Engineer: A histidine, the kind of residue Hpt domains use to relay phosphoryl groups, sits in the site on this target, an Hpt domain-containing protein from Desulfobacterales. The designed partner is a 67-residue minibinder.

The target sequence is: MNFKEMGANLGLDEDEFRELVELFIMSVGAEIKKLQQGLTVADAEQVMQCAHAIKGAAGNLGIMDVSDSANTIENQATNKDLTHVAQVVETLKEQFAVVQASVSS

The starting binder is: MISELDYFEEIVDRLEKHAKTSNAKKLAKFARRKIKKDKKKGDKKSLFTYLKIIDFLFDMVLFSRIF

Computed backbone of the complex, before any changes:
Amino acid sequence: MNFKEMGANLGLDEDEFRELVELFIMSVGAEIKKLQQGLTVADAEQVMQCAHAIKGAAGNLGIMDVSDSANTIENQATNKDLTHVAQVVETLKEQFAVVQASVSS
Amino acid sequence: MISELDYFEEIVDRLEKHAKTSNAKKLAKFARRKIKKDKKKGDKKSLFTYLKIIDFLFDMVLFSRIF
Repeated sequence: MNFKEMGANLGLDEDEFRELVELFIMSVGAEIKKLQQGLTVADAEQVMQCAHAIKGAAGNLGIMDVSDSANTIENQATNKDLTHVAQVVETLKEQFAVVQASVSS
Repeated sequence: MISELDYFEEIVDRLEKHAKTSNAKKLAKFARRKIKKDKKKGDKKSLFTYLKIIDFLFDMVLFSRIF
């Protein structure tokens, strides 16, 4: 991730954007856990609500691969089709791990 | 305009009062610091910047209260 360029697109310095990404990581990590709980008990509404929050947060920061995966999960949950959600959740977790690694370097 | 920053500060203050998690509170404090910094500089930032931050904060406050 290019924090300087991504921050500038939002009107933020690199340091401001990095702090926002750290908050994103903490918040989205919690939402992924809640999403997985909902999936375990087949609660499509919980899956949908958590995916919506992740999509919104990632989209607002320009982290578009995470946002796109979350959008897919939200659409699947809205249609009450949880059969394929687990595969997209694994993709989302991989994309999220890349974001986590970028803040640590 | 400075009056727009006062309005956004009021929204942040209301959202912080409803924040139940430390993450949501930290985001509210980040937003308030940004508003204060922009007021001091006299910078006229786009409405887009503040709407993005407030949308993020709103989602974090709202979903932290649901669970």

How do they meet?

Analyst: Every structure and binding verdict here comes from computation, not from experiment. The binder's second helix lays Phe30 against the target's Glu16, Glu19 and Leu20, while Arg33, Lys34 and Lys37 form salt bridges to that acidic stretch. Its third helix sets Phe56 among the target's Leu20, Phe24, Ala57 and Leu61, and gathers Phe48, Thr49 and Lys52 around target Leu10. Each step is compared with the parent sequence, the best design up to that point.

Engineer: What does the substitution D55G do?

Analyst: The variant is expected to be a stronger binder and becomes the parent sequence. Position 55, in the third helix, only grazes the target's Asn60 before and after, so the contacts don't explain the gain. Shedding a carboxylate near an acidic target may help.

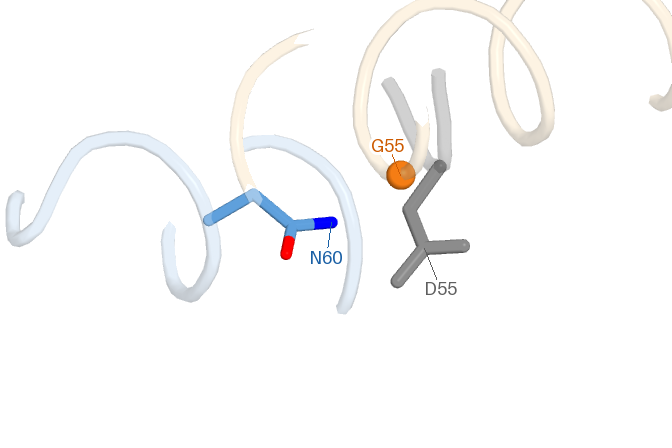
D55G near target Asn60, with the old side chain in gray, the new in orange and target residues in blue. Only one of the repeated predictions is pictured each time, with dashes for its possible hydrogen bonds; the text counts only contacts that most of the models share.

Engineer: And F30I with F56Y?

Analyst: That is a large predicted loss. Ile30 keeps the target's Glu19 and Leu20 but misses Glu16. Tyr56 hydrogen-bonds to the backbone of target Phe24 and meets Asn60, yet gives up packing against Leu20 and Phe24, and binder Met60 leaves target Ser27. A hydroxyl may suit this greasy patch poorly, though either substitution could be responsible.

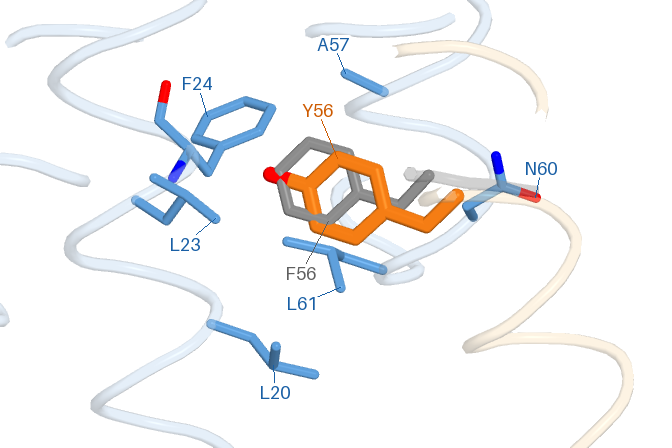
F56Y among target Leu20, Leu23, Phe24, Ala57, Asn60 and Leu61.

Engineer: What about R33V and F48W?

Analyst: They come out behind in the prediction. Valine cannot keep Arg33's salt bridge to target Glu19, and the bulkier Trp48 only brushes target Asn9 and Leu10, where phenylalanine rested against Leu10. Binder Met60 picks up target Ala53, but the terminal Phe67 loses its packing.

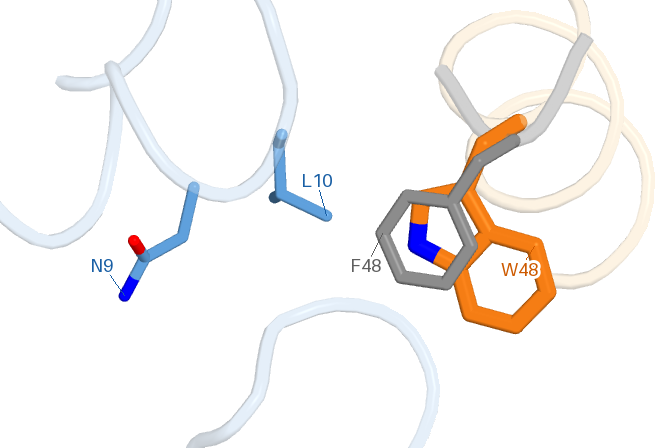
F48W beside target Asn9 and Leu10.

Engineer: How do K45R and F67I fare?

Analyst: The prediction is level, so the parent sequence stays. In a binder loop, Arg45 adds a hydrogen bond to the backbone of target Gly11 and a salt bridge to Glu16. Ile67 keeps the target's Lys34 but drops Gln49 and Cys50. The effects may cancel, or both may be minor.

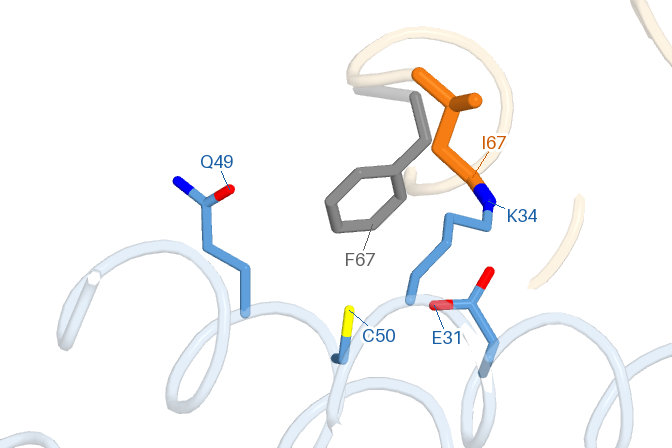
F67I with target Glu31, Lys34, Gln49 and Cys50.

Engineer: Next is F30L with R33Q.

Analyst: This is expected to be a much weaker binder. The model cannot place it reliably, so there are no new contacts to read. The pair removes both the ring lying over target Glu16, Glu19 and Leu20 and the charge paired with Glu19, plausibly loosening the second helix.

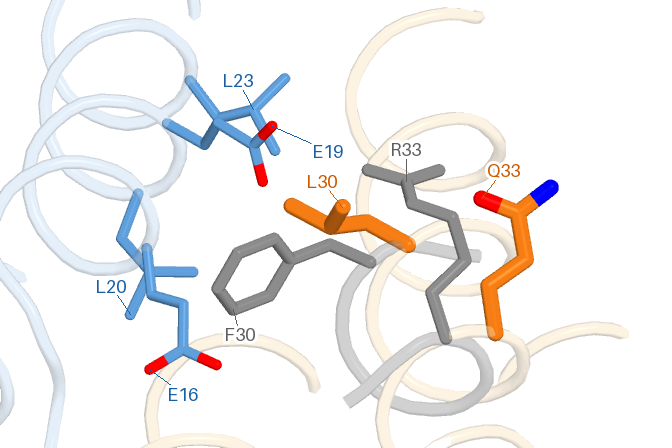
F30L and R33Q with target Glu16, Glu19, Leu20 and Leu23.

Engineer: What happens with K34H and T49Y?

Analyst: They fall far behind in the prediction, with no dependable arrangement of the two chains. Binder Lys34 bridges to target Glu16 and touches Leu12, while Thr49 hydrogen-bonds to the backbone of target Leu10 and nestles against Leu10 and Leu12. A mostly neutral histidine is a poor salt-bridge partner, and tyrosine may be too large for threonine's place.

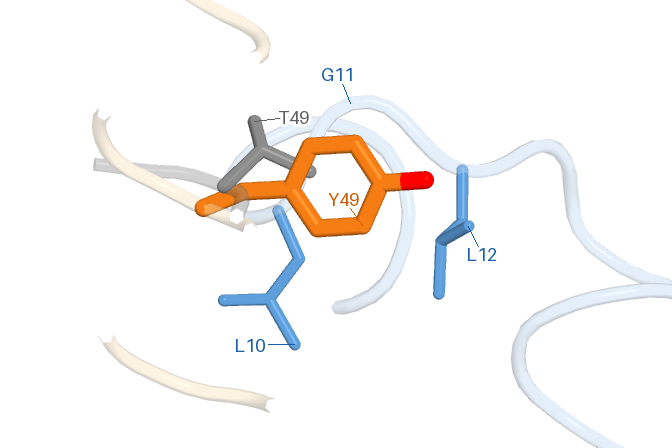
T49Y by target Leu10, Gly11 and Leu12.

Engineer: And I66F alone?

Analyst: Predicted binding is essentially unchanged. Ile66, in the binder's tail, skims target Gln49, and Phe66 finds no lasting partner. Neighbouring Phe67 also lets go of target Gln49 and Cys50, which suggests those tail contacts matter little.

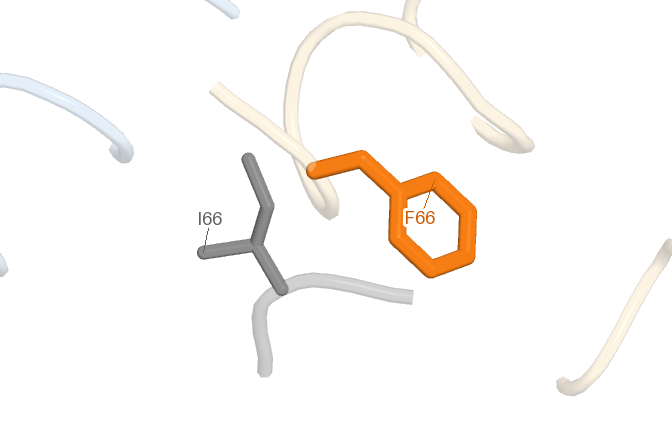
I66F, with the old binder laid onto the new pose and no target residue close enough to draw.

Engineer: What do F30K and F63K give?

Analyst: A predicted loss, and the binder sits differently. Lys30 makes only glancing contact with target Glu19, while Lys63 trades packing against target Ala53 for a faint touch on the target's Lys34. Positive charge seemingly cannot replace these two rings, even with glutamates nearby.

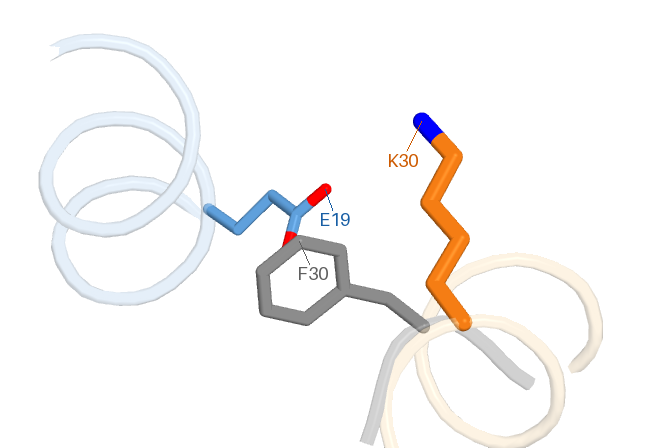
F30K near target Glu19, with the old binder laid onto the new pose.

Engineer: How about F30H with K37N?

Analyst: The predicted loss is large, and the complex can no longer be modelled with confidence. Histidine keeps a ring at binder position 30, but a smaller, more polar one. Asparagine lacks the charge Lys37 offers to target Asp13 and Glu16. Either could undermine the grip on that region.

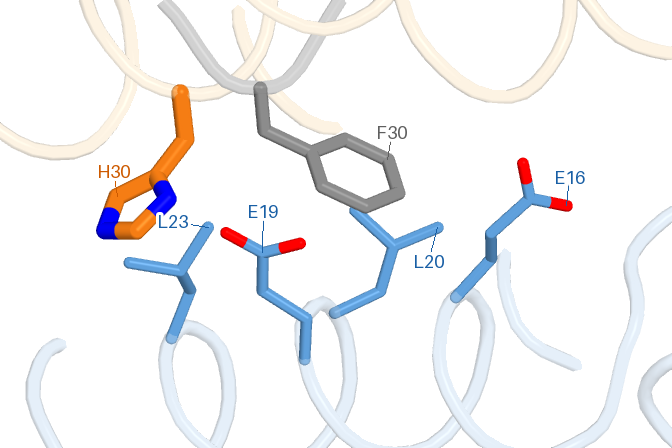
F30H with target Glu16, Glu19, Leu20 and Leu23.

Engineer: What does K26Q do by itself?

Analyst: It ties with the parent sequence in the prediction. Lysine and glutamine both lean on target Leu23 from the second helix, so the contact probably relies on the side chain's carbon stem more than its charge.

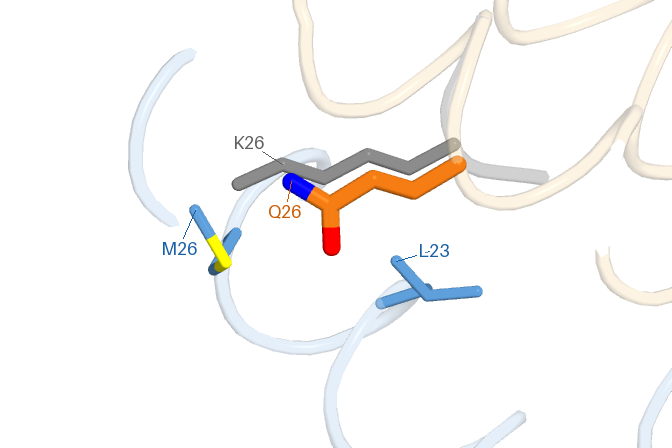
K26Q beside target Leu23 and Met26.

Engineer: And K37R with D59E?

Analyst: The pair comes out ahead in the prediction, and both carry forward. Arg37 keeps the salt bridge to target Glu16 but loses the one to Asp13. Glu59 lies against target Gly56, as aspartate did. Both preserve charge while adding reach, which may improve the fit, but the contacts give no clear cause.

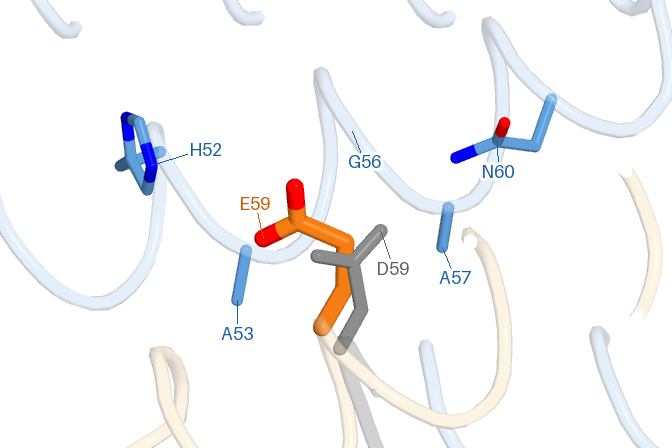
D59E with target His52, Ala53, Gly56, Ala57 and Asn60.

Engineer: What follows from K52L and E59R?

Analyst: A much weaker binder is expected, and no trustworthy binding mode emerges. Binder Lys52 spans the target's Leu10 and Asn60, and leucine offers nothing polar to that asparagine. Arginine reverses the charge and adds bulk over target Gly56. Their separate effects are unknown.

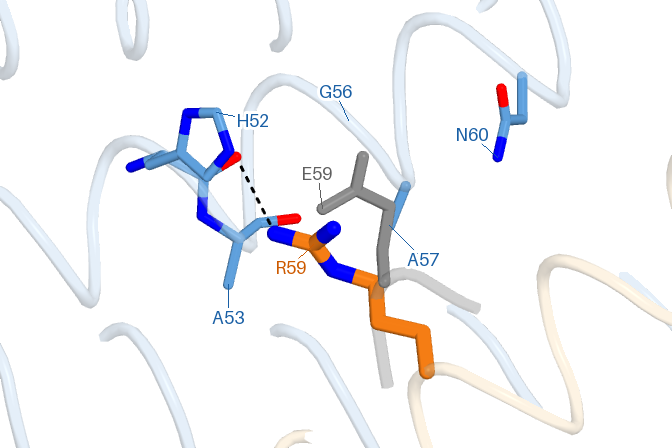
E59R with target His52, Ala53, Gly56, Ala57 and Asn60.

Engineer: Next, F30N and R65K?

Analyst: This variant lands far behind in the prediction, its placement uncertain. In the parent sequence, Phe30 covers target Glu16, Glu19, Leu20 and Leu23, a surface that small, polar asparagine could hardly match. R65K is a mild change at a tail position with no stable target contact, so F30N is the likelier cause.

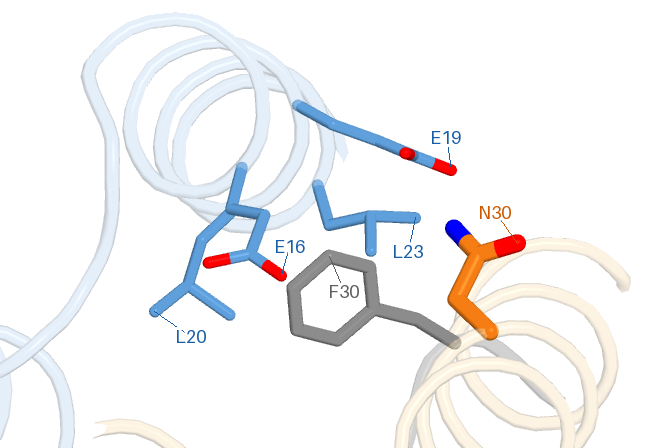
F30N with target Glu16, Glu19, Leu20 and Leu23, the variant laid onto the earlier design's pose.

Engineer: What about N23A with M60L?

Analyst: That brings a predicted gain, and both join the parent sequence. Binder Ala23 still touches target Met26 and Ser27, despite losing asparagine's hydrogen bond to the Met26 backbone. Binder Leu60 meets Ser27, as methionine did. Alanine favors helices and leucine is less flexible than methionine, so a steadier fit is possible, but neither can be credited alone.

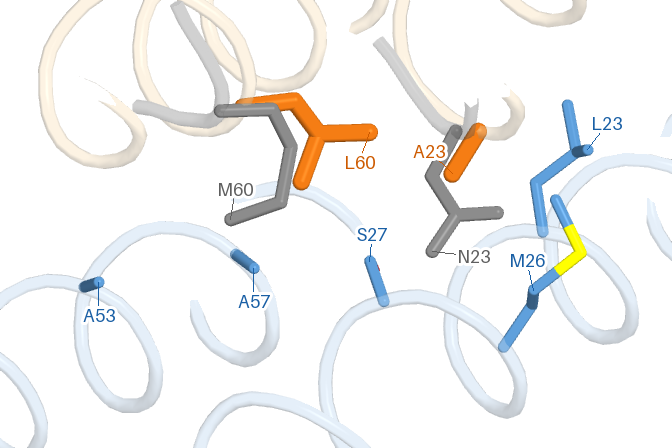
N23A and M60L with target Leu23, Met26, Ser27, Ala53 and Ala57.

Engineer: How does K26Q do alongside F67N?

Analyst: The prediction hardly moves. Gln26 keeps target Leu23, and position 67 swaps a slight contact with target Gln49 for one with the target's Lys34. Binder Glu59 and Phe63 gain contacts with target Ala57 and Val28, respectively, without evident benefit. The terminal ring appears dispensable.

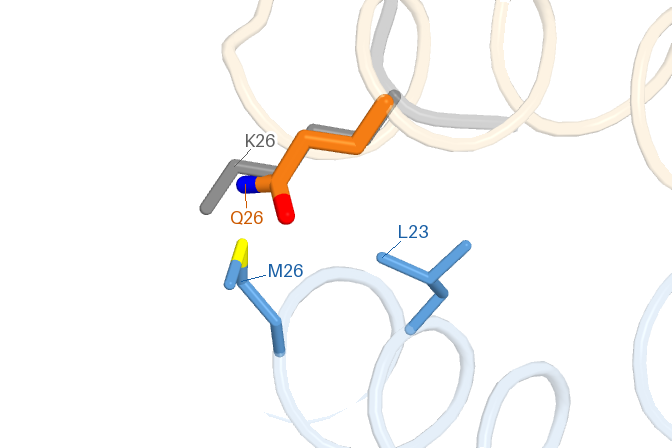
K26Q next to target Leu23 and Met26.

Engineer: And K26Q with L51R?

Analyst: There is neither a predicted gain nor a loss. Gln26 again holds target Leu23, and binder Glu59 picks up target Ala57. Position 51, in the third helix, scarcely reaches target Asn60 as leucine or arginine, which may be why it tolerates a charge.

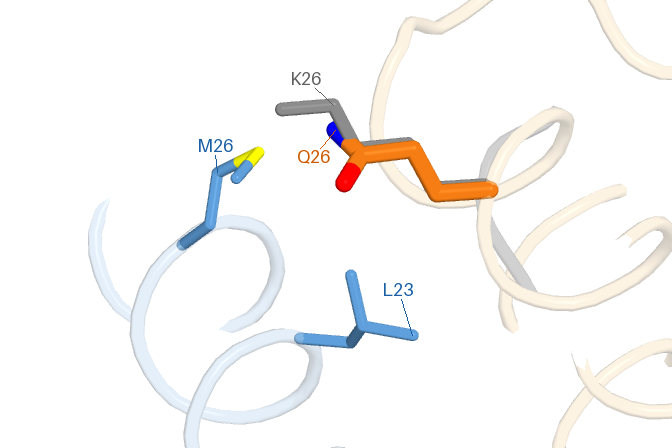
K26Q with target Leu23 and Met26.

Engineer: What does K52H give?

Analyst: It is expected to bind about as well as the parent sequence, which stays. The binder's new histidine keeps lysine's contacts with target Leu10 and Asn60. A full positive charge seems unnecessary here when the side chain offers both packing surface and polarity.

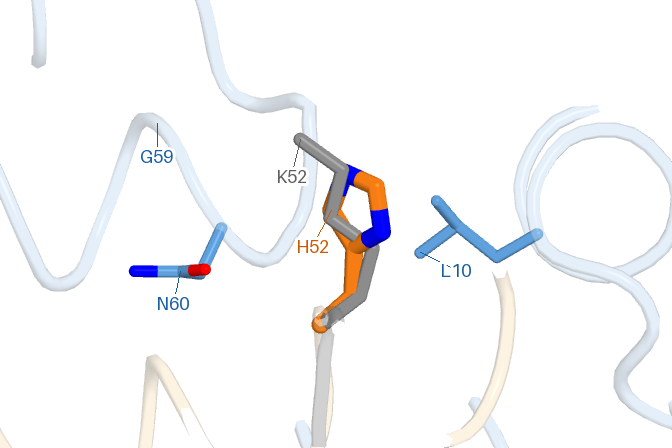
K52H with target Leu10, Gly59 and Asn60.

Engineer: How about K45S and L62E?

Analyst: They draw even in the prediction. Neither the binder's loop position 45 nor its helical position 62 engages the target consistently, before or after, so the changes in charge probably go unfelt at the interface.

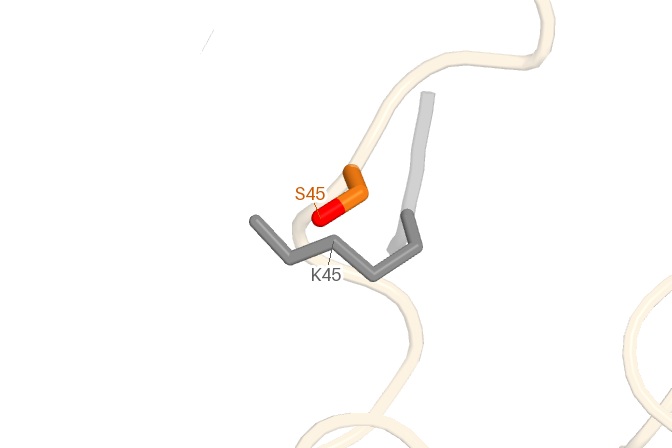
K45S, with no target residue close enough to draw.

Engineer: And S22E?

Analyst: Predicted binding stays about the same, and the substitution is not kept. In the binder's second helix, the longer glutamate rests against target Met26, which serine only brushed. Extra contact at this edge apparently adds little.

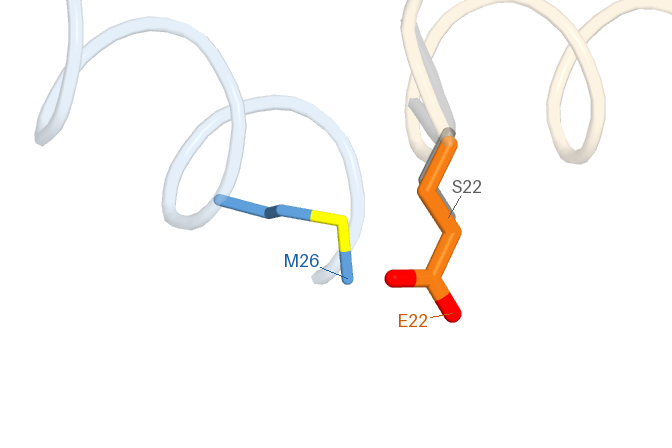
S22E beside target Met26.

Engineer: Which design is best overall?

Analyst: The one carrying N23A, K37R, D55G, D59E and M60L. It is expected to be a far stronger binder than the starting design, and its interface is modelled with confidence.

Its sequence is: MISELDYFEEIVDRLEKHAKTSAAKKLAKFARRKIKRDKKKGDKKSLFTYLKIIGFLFELVLFSRIF

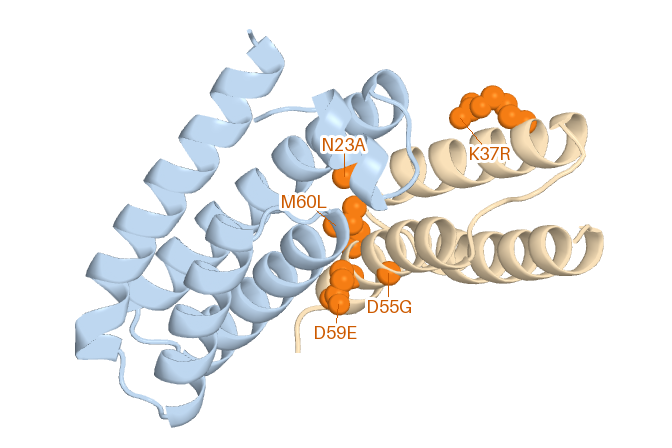
The whole final complex, with the target pale blue, the binder pale orange and side chains that differ from the start as orange spheres.

Engineer: So what does this target want from a binder?

Analyst: The predictions favor two phenylalanines at the heart of the interface: binder Phe30 over target Glu16, Glu19 and Leu20, and Phe56 against Leu20, Leu23, Phe24, Ala57 and Leu61. Every variant replacing either falls behind, though always with a second substitution present. They also favor positive side chains at binder positions 33, 34 and 37, facing target Glu19 and Glu16.

Around target Leu10, the favored binder residues are Phe48, a small hydrogen-bonding Thr49, and lysine or histidine at 52. Further along, they are Gly55, Glu59 over target Gly56, Ala23 and Leu60 by target Ser27, and Phe63 against the target's His52 and Ala53. Binder positions 22, 26, 45, 51, 62, 66 and 67 tolerate the changes tried.

The predictions argue against trading away the interface rings, neutralizing the basic cluster, enlarging the residues at 48 and 49, or reversing the charge at 59, although each warning rests on paired substitutions. Added contacts at the rim bring no predicted gain on their own.